Substitutions in a minibinder against nucleoid-associated protein DCX74_01205

Target, DCX74_01205 from Bacillota (possibly one domain of it): MNLQNMMMQARKMQKDIEKTKSELESKDYEGNSQFVTAVVSGNGKLKSINIDMEELASDDREILEDMVLVAVNNAIDKMEKDKEEKFGKYGQMFNGLM

Starting minibinder, 81 residues: MPPMDEDELLILFLPLLIPILQELRSIFSPGGGGRGRVLRRLDDALARLIRMRDRVVRRKRRRRDRSGSSRWRSRIRRRRS

Predicted structure:
Amino acid sequence: MNLQNMMMQARKMQKDIEKTKSELESKDYEGNSQFVTAVVSGNGKLKSINIDMEELASDDREILEDMVLVAVNNAIDKMEKDKEEKFGKYGQMFNGLM
Amino acid sequence: MPPMDEDELLILFLPLLIPILQELRSIFSPGGGGRGRVLRRLDDALARLIRMRDRVVRRKRRRRDRSGSSRWRSRIRRRRS
């Protein structure tokens, strides 16, 4: 067993993870629900909510609240799916190989 | 040139792997609903690595005890009498 090769492979993996994490954290994920657009960053922070309506009637409040929830959750789902696509292999690799 | 013991290699290598898995785990927030499968796999992998480290340390301690000076001292004392 070559210790130097094993340590180099682990360092490469760590470097790849850090690079991919940085790239993911710099990404924005957009979610939509009719008139509402929500943007979440890869670090999990809600960055913006845009409501494309000129006027809000008082009886529209509950519908708007629902549209905001759907838009935000849609953005979060996209972010979490991207995390699984980019990092899921590591979980399977360590779980199956160990 | 003595060959490096497999346990010694694991003792050097495991402290590198555990932080990598901890970093991976941190990427998946605790409230990540439909992503619980990946988080469970990472948690399972961390638990296995920790148990492997503990087994390696225990094996190395037992090996020292079997070659231990107390047995050697006892044999020397008996030969004197």

The site is mostly helical and draws on both ends of the target chain, from Leu3 to Lys21 and from Asp77 to Met98. It includes aliphatic, aromatic and charged residues. The starting binder cannot be placed on it with confidence. All structures and outcomes here come from computation, and none from an assay. Each variant is made from, and compared with, the best design so far, called the parent. Substitutions are always in the binder.

Variant 1. The combination of p.Leu24Asp in helix 1 with p.Val38Arg and p.Arg41Gly in helix 2 appears to impair predicted binding. Neither design has a reliable pose, so contacts offer no explanation. Charging two hydrophobic positions and putting glycine in a helix could each be costly. The starting design remains the parent.

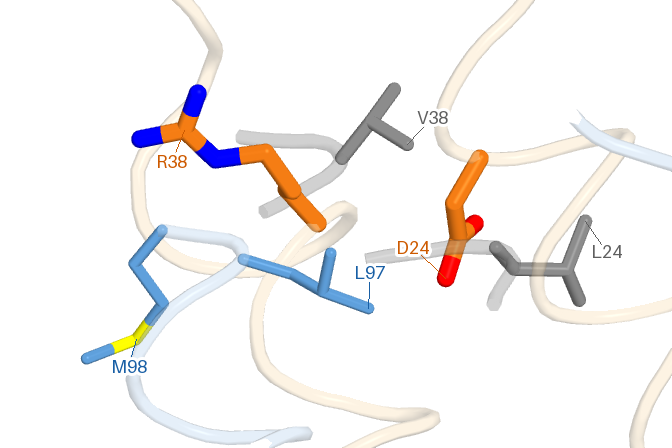
Substitutions p.Leu24Asp and p.Val38Arg with target Leu97 and Met98, the parent overlaid on the variant's pose (old side chains gray, new ones orange, target residues blue). These views use one predicted model apiece and draw its polar contacts as dashes; the text goes by what most predictions agree on, which may be fewer bonds.

Variant 2. Should the binder carry p.Ser26Arg in helix 1 and p.Arg35Phe in helix 2, its affinity is expected to hold steady. The variant does take a defined pose, with Phe35 against target Glu80 and Lys83, but Arg26 brings positive charge close to target Lys21. Repulsion may offset the packing. Neither substitution is kept.

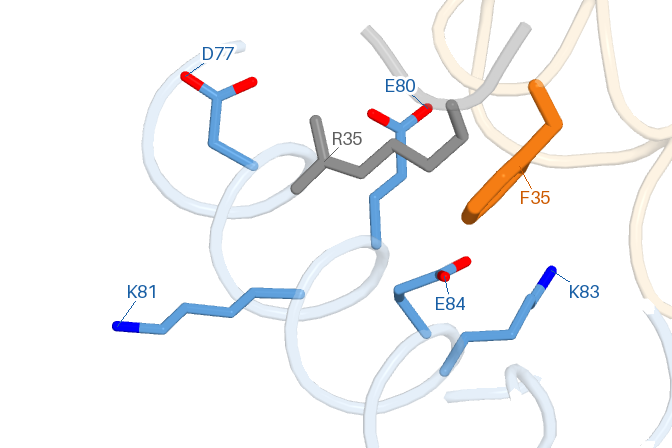
Substitution p.Arg35Phe with target Asp77, Glu80, Lys83 and Glu84.

Variant 3. As a result of p.Leu16Phe and p.Phe28Ala in helix 1 and p.Arg41Gln in helix 2, predicted affinity is lost. One position gains a ring, another loses one, and a charge is removed. With both poses uncertain, the cause cannot be located, and the parent stays.

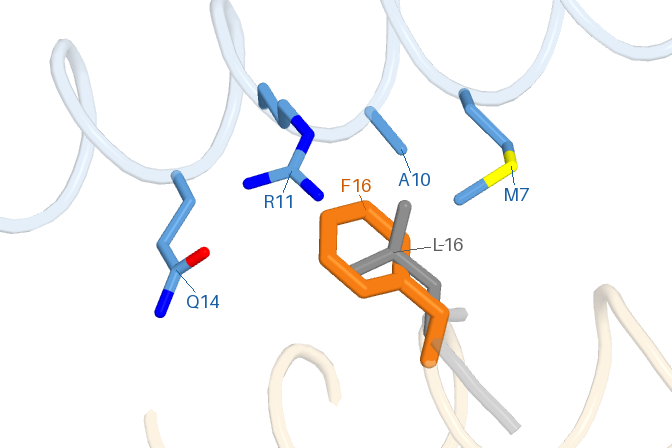
Substitution p.Leu16Phe with target Met7, Ala10, Arg11 and Gln14.

Variant 4. The computed effect of p.Glu23Trp, p.Arg35Ser and p.Ala45Met is reduced target engagement relative to the parent. Extra hydrophobic bulk on both helices does not settle the binder into a pose, leaving no dependable contacts to interpret. All three are dropped.

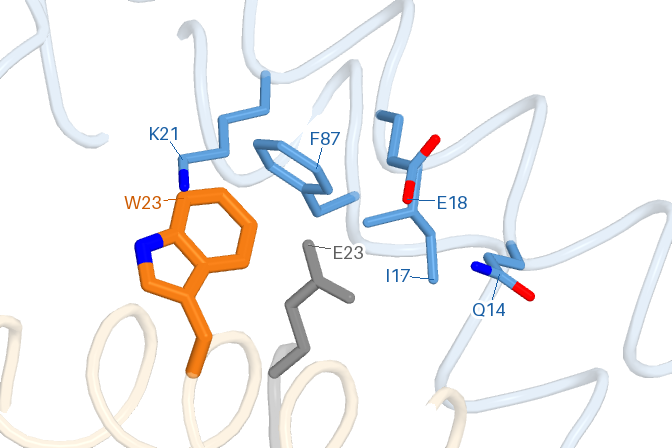
Substitution p.Glu23Trp with target Ile17, Glu18, Lys21 and Phe87.

Variant 5. The set p.Phe28Met, p.Gly32Glu and p.Arg35His appears to have no real effect on predicted binding. Met28 lies against target Lys83 and Phe87, and His35 against target Glu80 and Lys83. Glu32, in the loop between the helices, finds no lasting partner. These contacts bring no clear advantage, and the parent is unchanged.

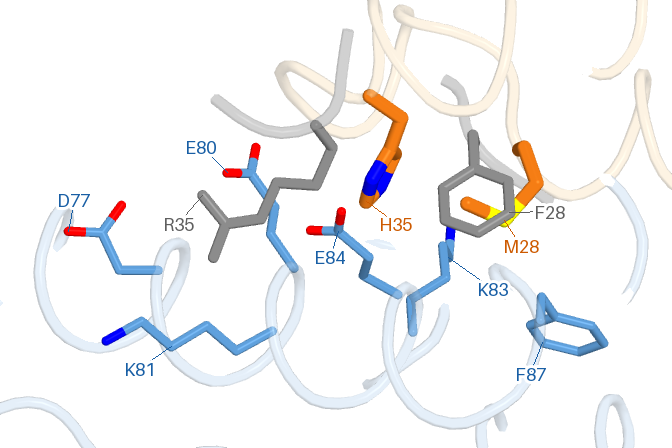
Substitutions p.Arg35His and p.Phe28Met with target Glu80, Lys83, Glu84 and Phe87.

Variant 6. Should the binder carry p.Leu24Lys and p.Leu42Ile, its affinity is predicted to fall. There is no trustworthy pose before or after. Charging position 24 is chemically more drastic than exchanging isomers in helix 2, which makes it the likelier cause, though it is not isolated. The pair is discarded.

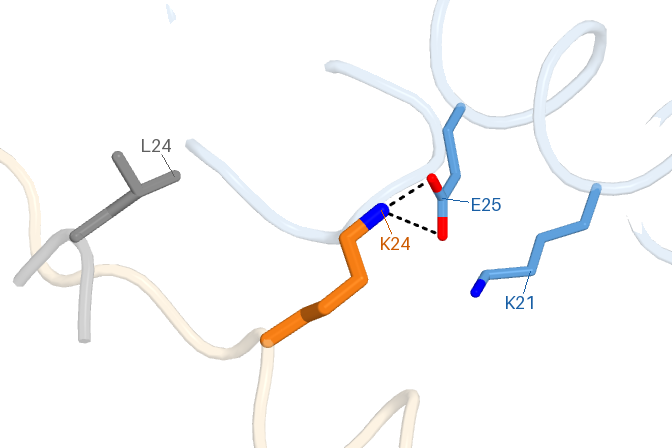
Substitution p.Leu24Lys with target Lys21 and Glu25, the parent overlaid on the variant's pose.

Variant 7. With p.Arg35Phe and p.Arg37Asp, both in helix 2, modelled affinity is neither gained nor lost. Phe35 again rests on target Glu80 and Lys83, whose methylene groups can support a ring, while Asp37 makes no consistent contact. Neither change is carried forward.

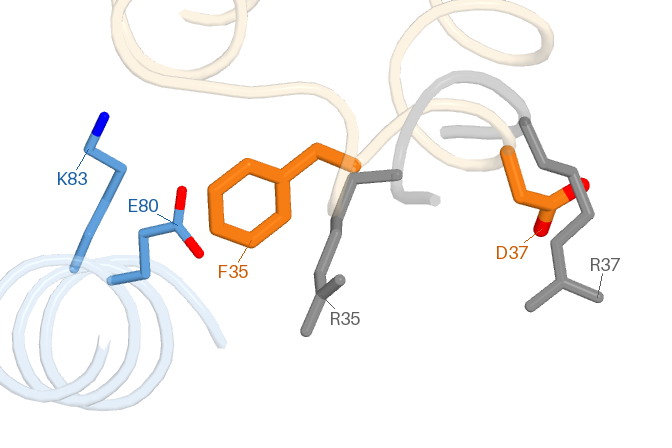
Substitutions p.Arg35Phe and p.Arg37Asp with target Glu80 and Lys83, the parent overlaid on the variant's pose.

Variant 8. The effect of p.Leu24Arg and p.Arg35Lys on predicted engagement is a reduction. Placement stays uncertain, so only chemistry can be read. Position 35 keeps its charge, whereas Leu24 acquires one, as in variants 1 and 6. This suggests that position 24 tolerates charge of either sign poorly. The parent stays.

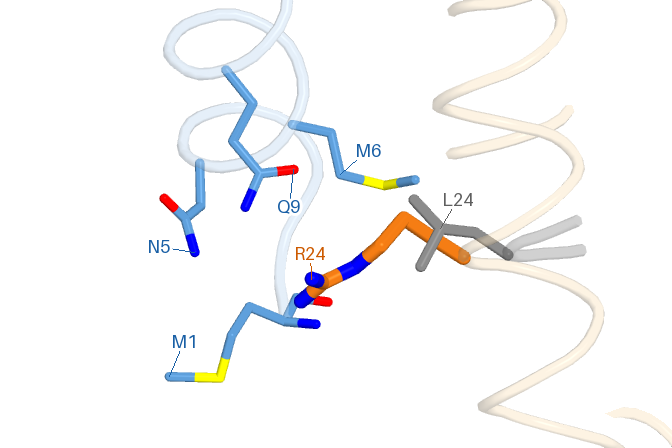
Substitution p.Leu24Arg with target Met1, Asn5, Met6 and Gln9, the parent overlaid on the variant's pose.

Variant 9. The pair p.Phe13Leu and p.Leu21Val, both in helix 1, appears to improve predicted binding. The previously unplaced binder now docks with Leu13 against target Met6 and Met7, and Val21 against target Phe94. Both side chains shrink but stay hydrophobic, which may let the helix sit more snugly. Their shares cannot be separated, and this variant becomes the parent.

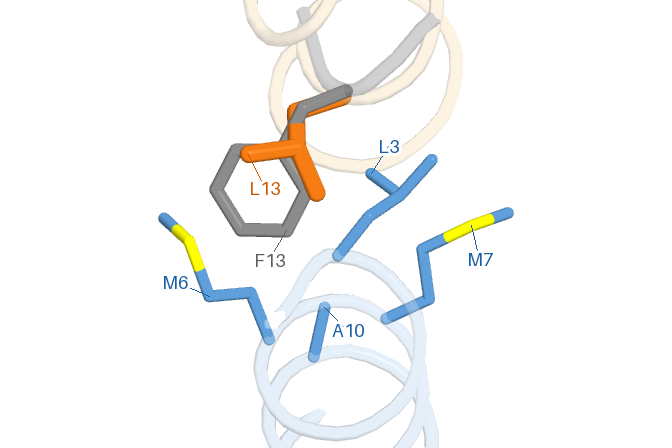
Substitution p.Phe13Leu with target Leu3, Met6, Met7 and Ala10.

Variant 10. Should the binder carry the reversion p.Val21Leu together with p.Gly34Arg, its affinity is expected to fall. Position 21 still meets target Phe94, and position 34 still only grazes target Glu84. Elsewhere, binder Val38 loses target Gly88, and binder Arg41 and Leu42 lose target Gly91, although binder Arg48 gains target Met98. Either larger side chain might displace helix 2. Variant 9 remains the parent.

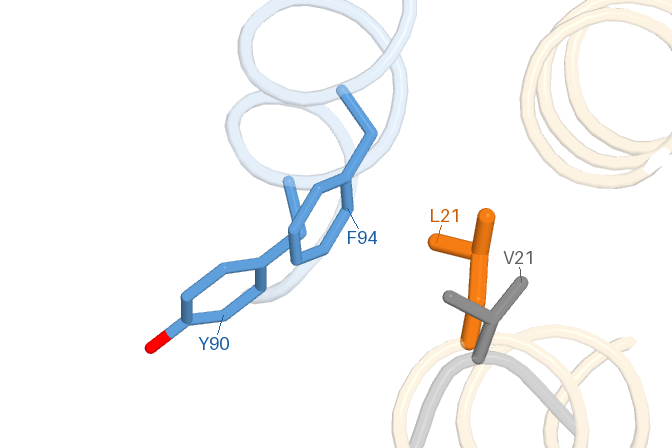
Substitution p.Val21Leu with target Tyr90 and Phe94.

Variant 11. As a result of p.Leu10Val and p.Leu24Arg, much predicted affinity is lost. In the parent, Leu10 has no stable contact, whereas Leu24 nestles among target Ile17, Tyr90 and Phe94. The variant can no longer be placed reliably, probably because that hydrophobic cluster cannot accommodate a charge. It is dropped.

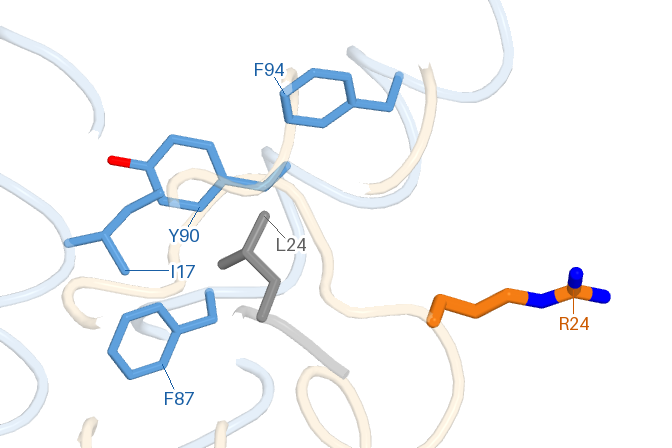
Substitution p.Leu24Arg with target Ile17, Phe87, Tyr90 and Phe94, the variant overlaid on the parent's pose.

Variant 12. The computed effect of p.Ile20Gln and p.Leu24Gln is sharply reduced engagement. The parent's Ile20 touches target Ala10, Gln14 and Phe94, so, like Leu24 one turn away, it spans both target segments. With glutamines here, the defined pose disappears. Even uncharged polar groups seem unsuited to this face of helix 1, and the parent stays.

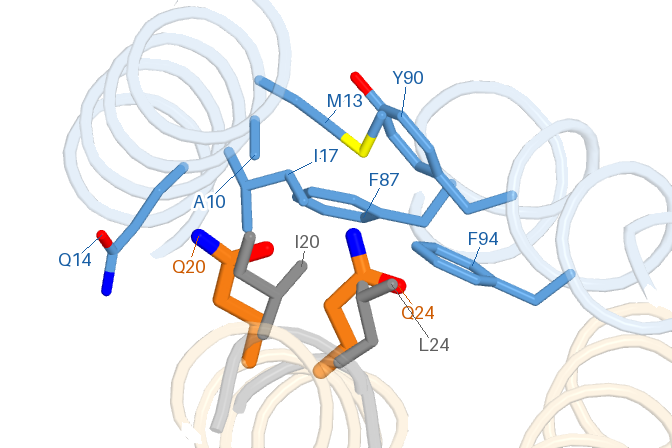
Substitutions p.Leu24Gln and p.Ile20Gln with target Ala10, Gln14, Ile17, Tyr90 and Phe94, the variant overlaid on the parent's pose.

Variant 13. The pair p.Ile20Asn and p.Gly34Arg appears to impair predicted binding severely. Again the pose becomes uncertain. Gly34 hardly reaches the target in the parent, so the likelier cause is replacing the well-packed Ile20 with a short, polar residue that also favors helices less. Neither is kept.

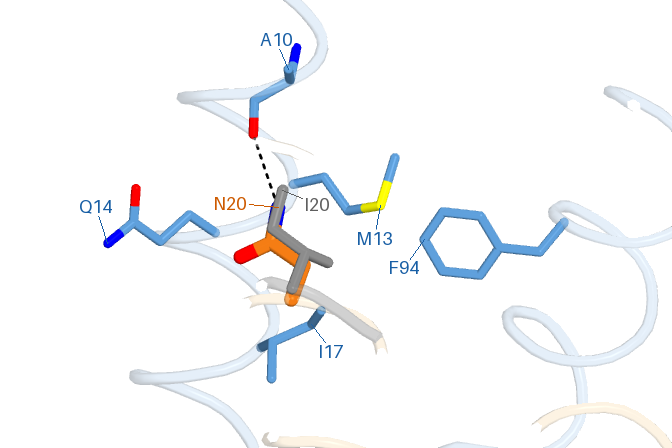
Substitution p.Ile20Asn with target Ala10, Met13, Gln14, Ile17 and Phe94.

Variant 14. Should the binder carry p.Leu12Arg, p.Arg41Ile and p.Leu42Phe, its affinity is predicted to rise. Arg12 keeps leucine's contact with target Leu3. In helix 2, Ile41 retains target Gly91 but gives up Asn95, and Phe42 reaches target Tyr90 as well as Gly91. Binder Val38 and Ala45 lose their packing with target Gly88 and Phe94, respectively. The new aromatic contact may outweigh these losses, though no substitution is tested alone. All three enter the parent.

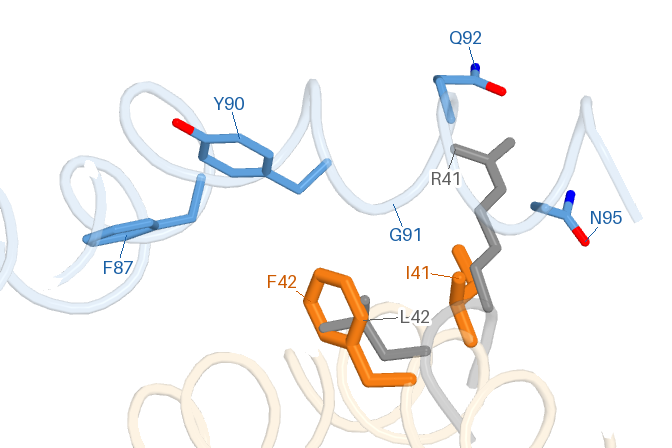
Substitutions p.Leu42Phe and p.Arg41Ile with target Phe87, Tyr90, Gly91 and Asn95.

Variant 15. As a result of p.Leu16Ile and p.Ala45Val, computed affinity is neither gained nor lost. Ile16 adds target Arg11 to the existing contacts with Met7 and Ala10. Val45 sits against target Phe94 and Met98, where alanine only brushes Phe94. The lower helix propensity of these beta-branched residues may cancel the extra packing. Variant 14 remains the parent.

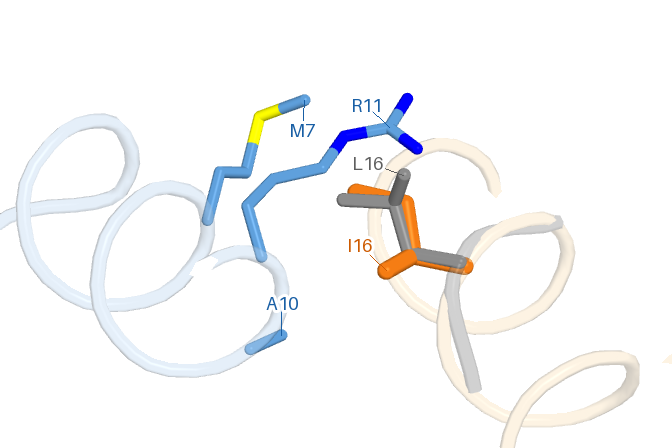
Substitution p.Leu16Ile with target Met7, Ala10 and Arg11.

Variant 16. The predicted effect of p.Glu23Thr and p.Val38Tyr is improved engagement. Thr23 keeps the packing with target Ile17 and Lys21, and hydrogen-bonds to target Glu18, where glutamate presents a like charge. Val38 meets only target Glu84, but Tyr38 extends over Gly88 and Gly91 too, and binder Phe42 gains target Phe94. Glycines leave a shallow stretch on a helix that plausibly suits a flat ring. Either substitution could be responsible, and both are carried forward.

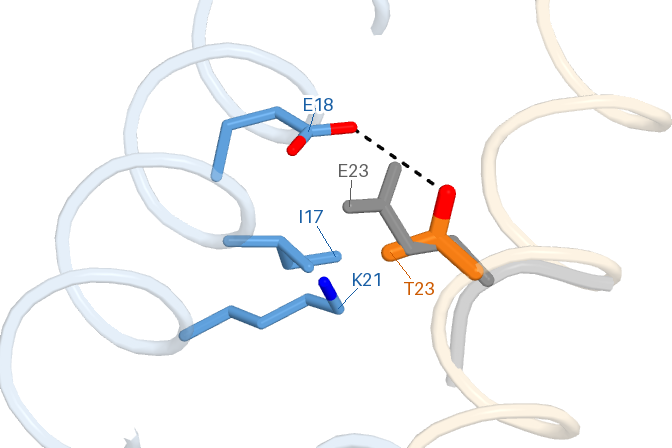
Substitution p.Glu23Thr with target Ile17, Glu18 and Lys21.

Variant 17. The reversion p.Thr23Glu, with p.Gly34Arg and p.Arg35Phe, appears to improve predicted binding. Glu23 trades threonine's packing and hydrogen bond for a salt bridge with target Lys21. Where Gly34 only skims target Glu80, Arg34 forms salt bridges with Asp77 and Glu80. Phe35 gives up arginine's salt bridge with target Glu84 and leans on Glu80 and Lys83. Binder Ile41 gains target Phe94, while binder Leu13 and Phe28 lose target Leu3 and Lys83, respectively. Charge pairing may explain the gain, but Arg34 and Phe35 also occur in earlier variants that do not improve, so any benefit seems to depend on context. This variant becomes the parent.

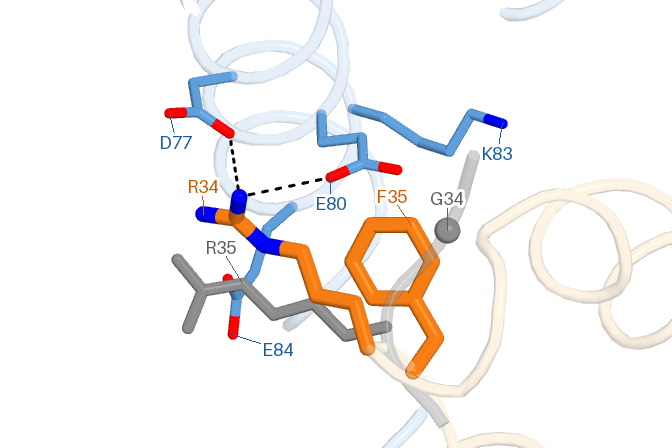
Substitutions p.Arg35Phe and p.Gly34Arg with target Asp77, Glu80, Lys83 and Glu84.

Variant 18. Should the binder carry the loop substitutions p.Met4Ala, p.Asp5Glu and p.Gly31Ala, its affinity is expected to fall. Positions 4 and 5 have no persistent partner in either design, and position 31 stays at the fringe of target Glu80. Binder Phe28 even regains target Lys83, and binder Arg48 gains target Leu97. The contacts do not explain the decline. The parent stays.

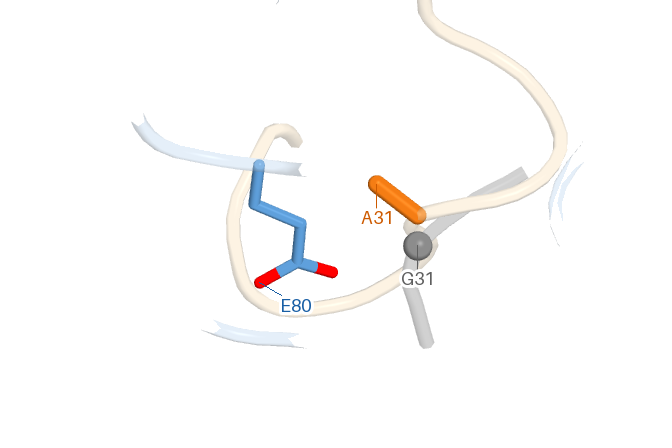
Substitution p.Gly31Ala with target Glu80.

Variant 19. With p.Leu39Ile and p.Asp54Gly in helix 2 and p.Ser81Asp at the C terminus, predicted affinity is essentially unchanged. None of these positions holds a contact with the target before or after, which fits a neutral result. They are not kept.

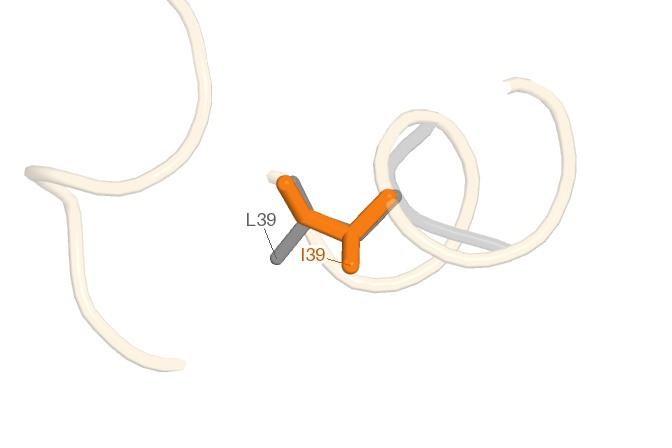
Substitution p.Leu39Ile, with no target residue near enough to draw.

The best design overall is variant 17: MPPMDEDELLIRLLPLLIPIVQELRSIFSPGGGRFGRYLRIFDDALARLIRMRDRVVRRKRRRRDRSGSSRWRSRIRRRRS

It carries p.Leu12Arg, p.Phe13Leu, p.Leu21Val, p.Gly34Arg, p.Arg35Phe, p.Val38Tyr, p.Arg41Ile and p.Leu42Phe, with position 23 back at its original glutamate. It is predicted to bind far better than the starting design, and its interface is modelled with confidence.

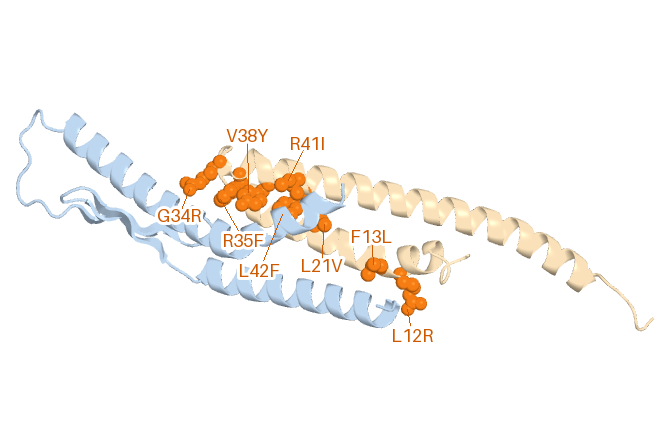
The whole final complex, with the target pale blue, the binder pale orange and side chains that differ from the start as orange spheres.

The predictions favor two helices presenting a hydrophobic face, with complementary charges at its edge. On helix 1, binder Leu9, Arg12, Leu13 and Leu16 cover the target's Leu3 to Arg11 stretch. Binder Ile20, Val21 and Leu24 meet the central surface around target Ala10, Ile17, Tyr90 and Phe94, and binder Ile27 and Phe28 cover target Phe87. Aliphatic side chains are favored at 20 and 24, as is the smaller pairing of leucine at 13 with valine at 21.

On helix 2, the favored design lays Tyr38, Ile41 and Phe42 over target Gly88, Gly91 and the neighboring aromatics, suggesting a preference for rings and hydrophobic bulk. Binder Ala45, Arg48 and Leu49 extend the contact to target Leu97 and Met98. At the polar edge, binder Arg34 pairs with target Asp77 and Glu80, binder Phe35 packs alongside, and binder Glu23 pairs with target Lys21, though threonine is also accommodated there. These preferences all come from grouped substitutions, so individual contributions remain inferences.

Above all, the predictions argue against polar or charged residues at 20 and 24: every variant carrying one fares worse than its parent. They give no support to changing positions that lack target contact, and they show that additional contacts alone need not raise predicted affinity.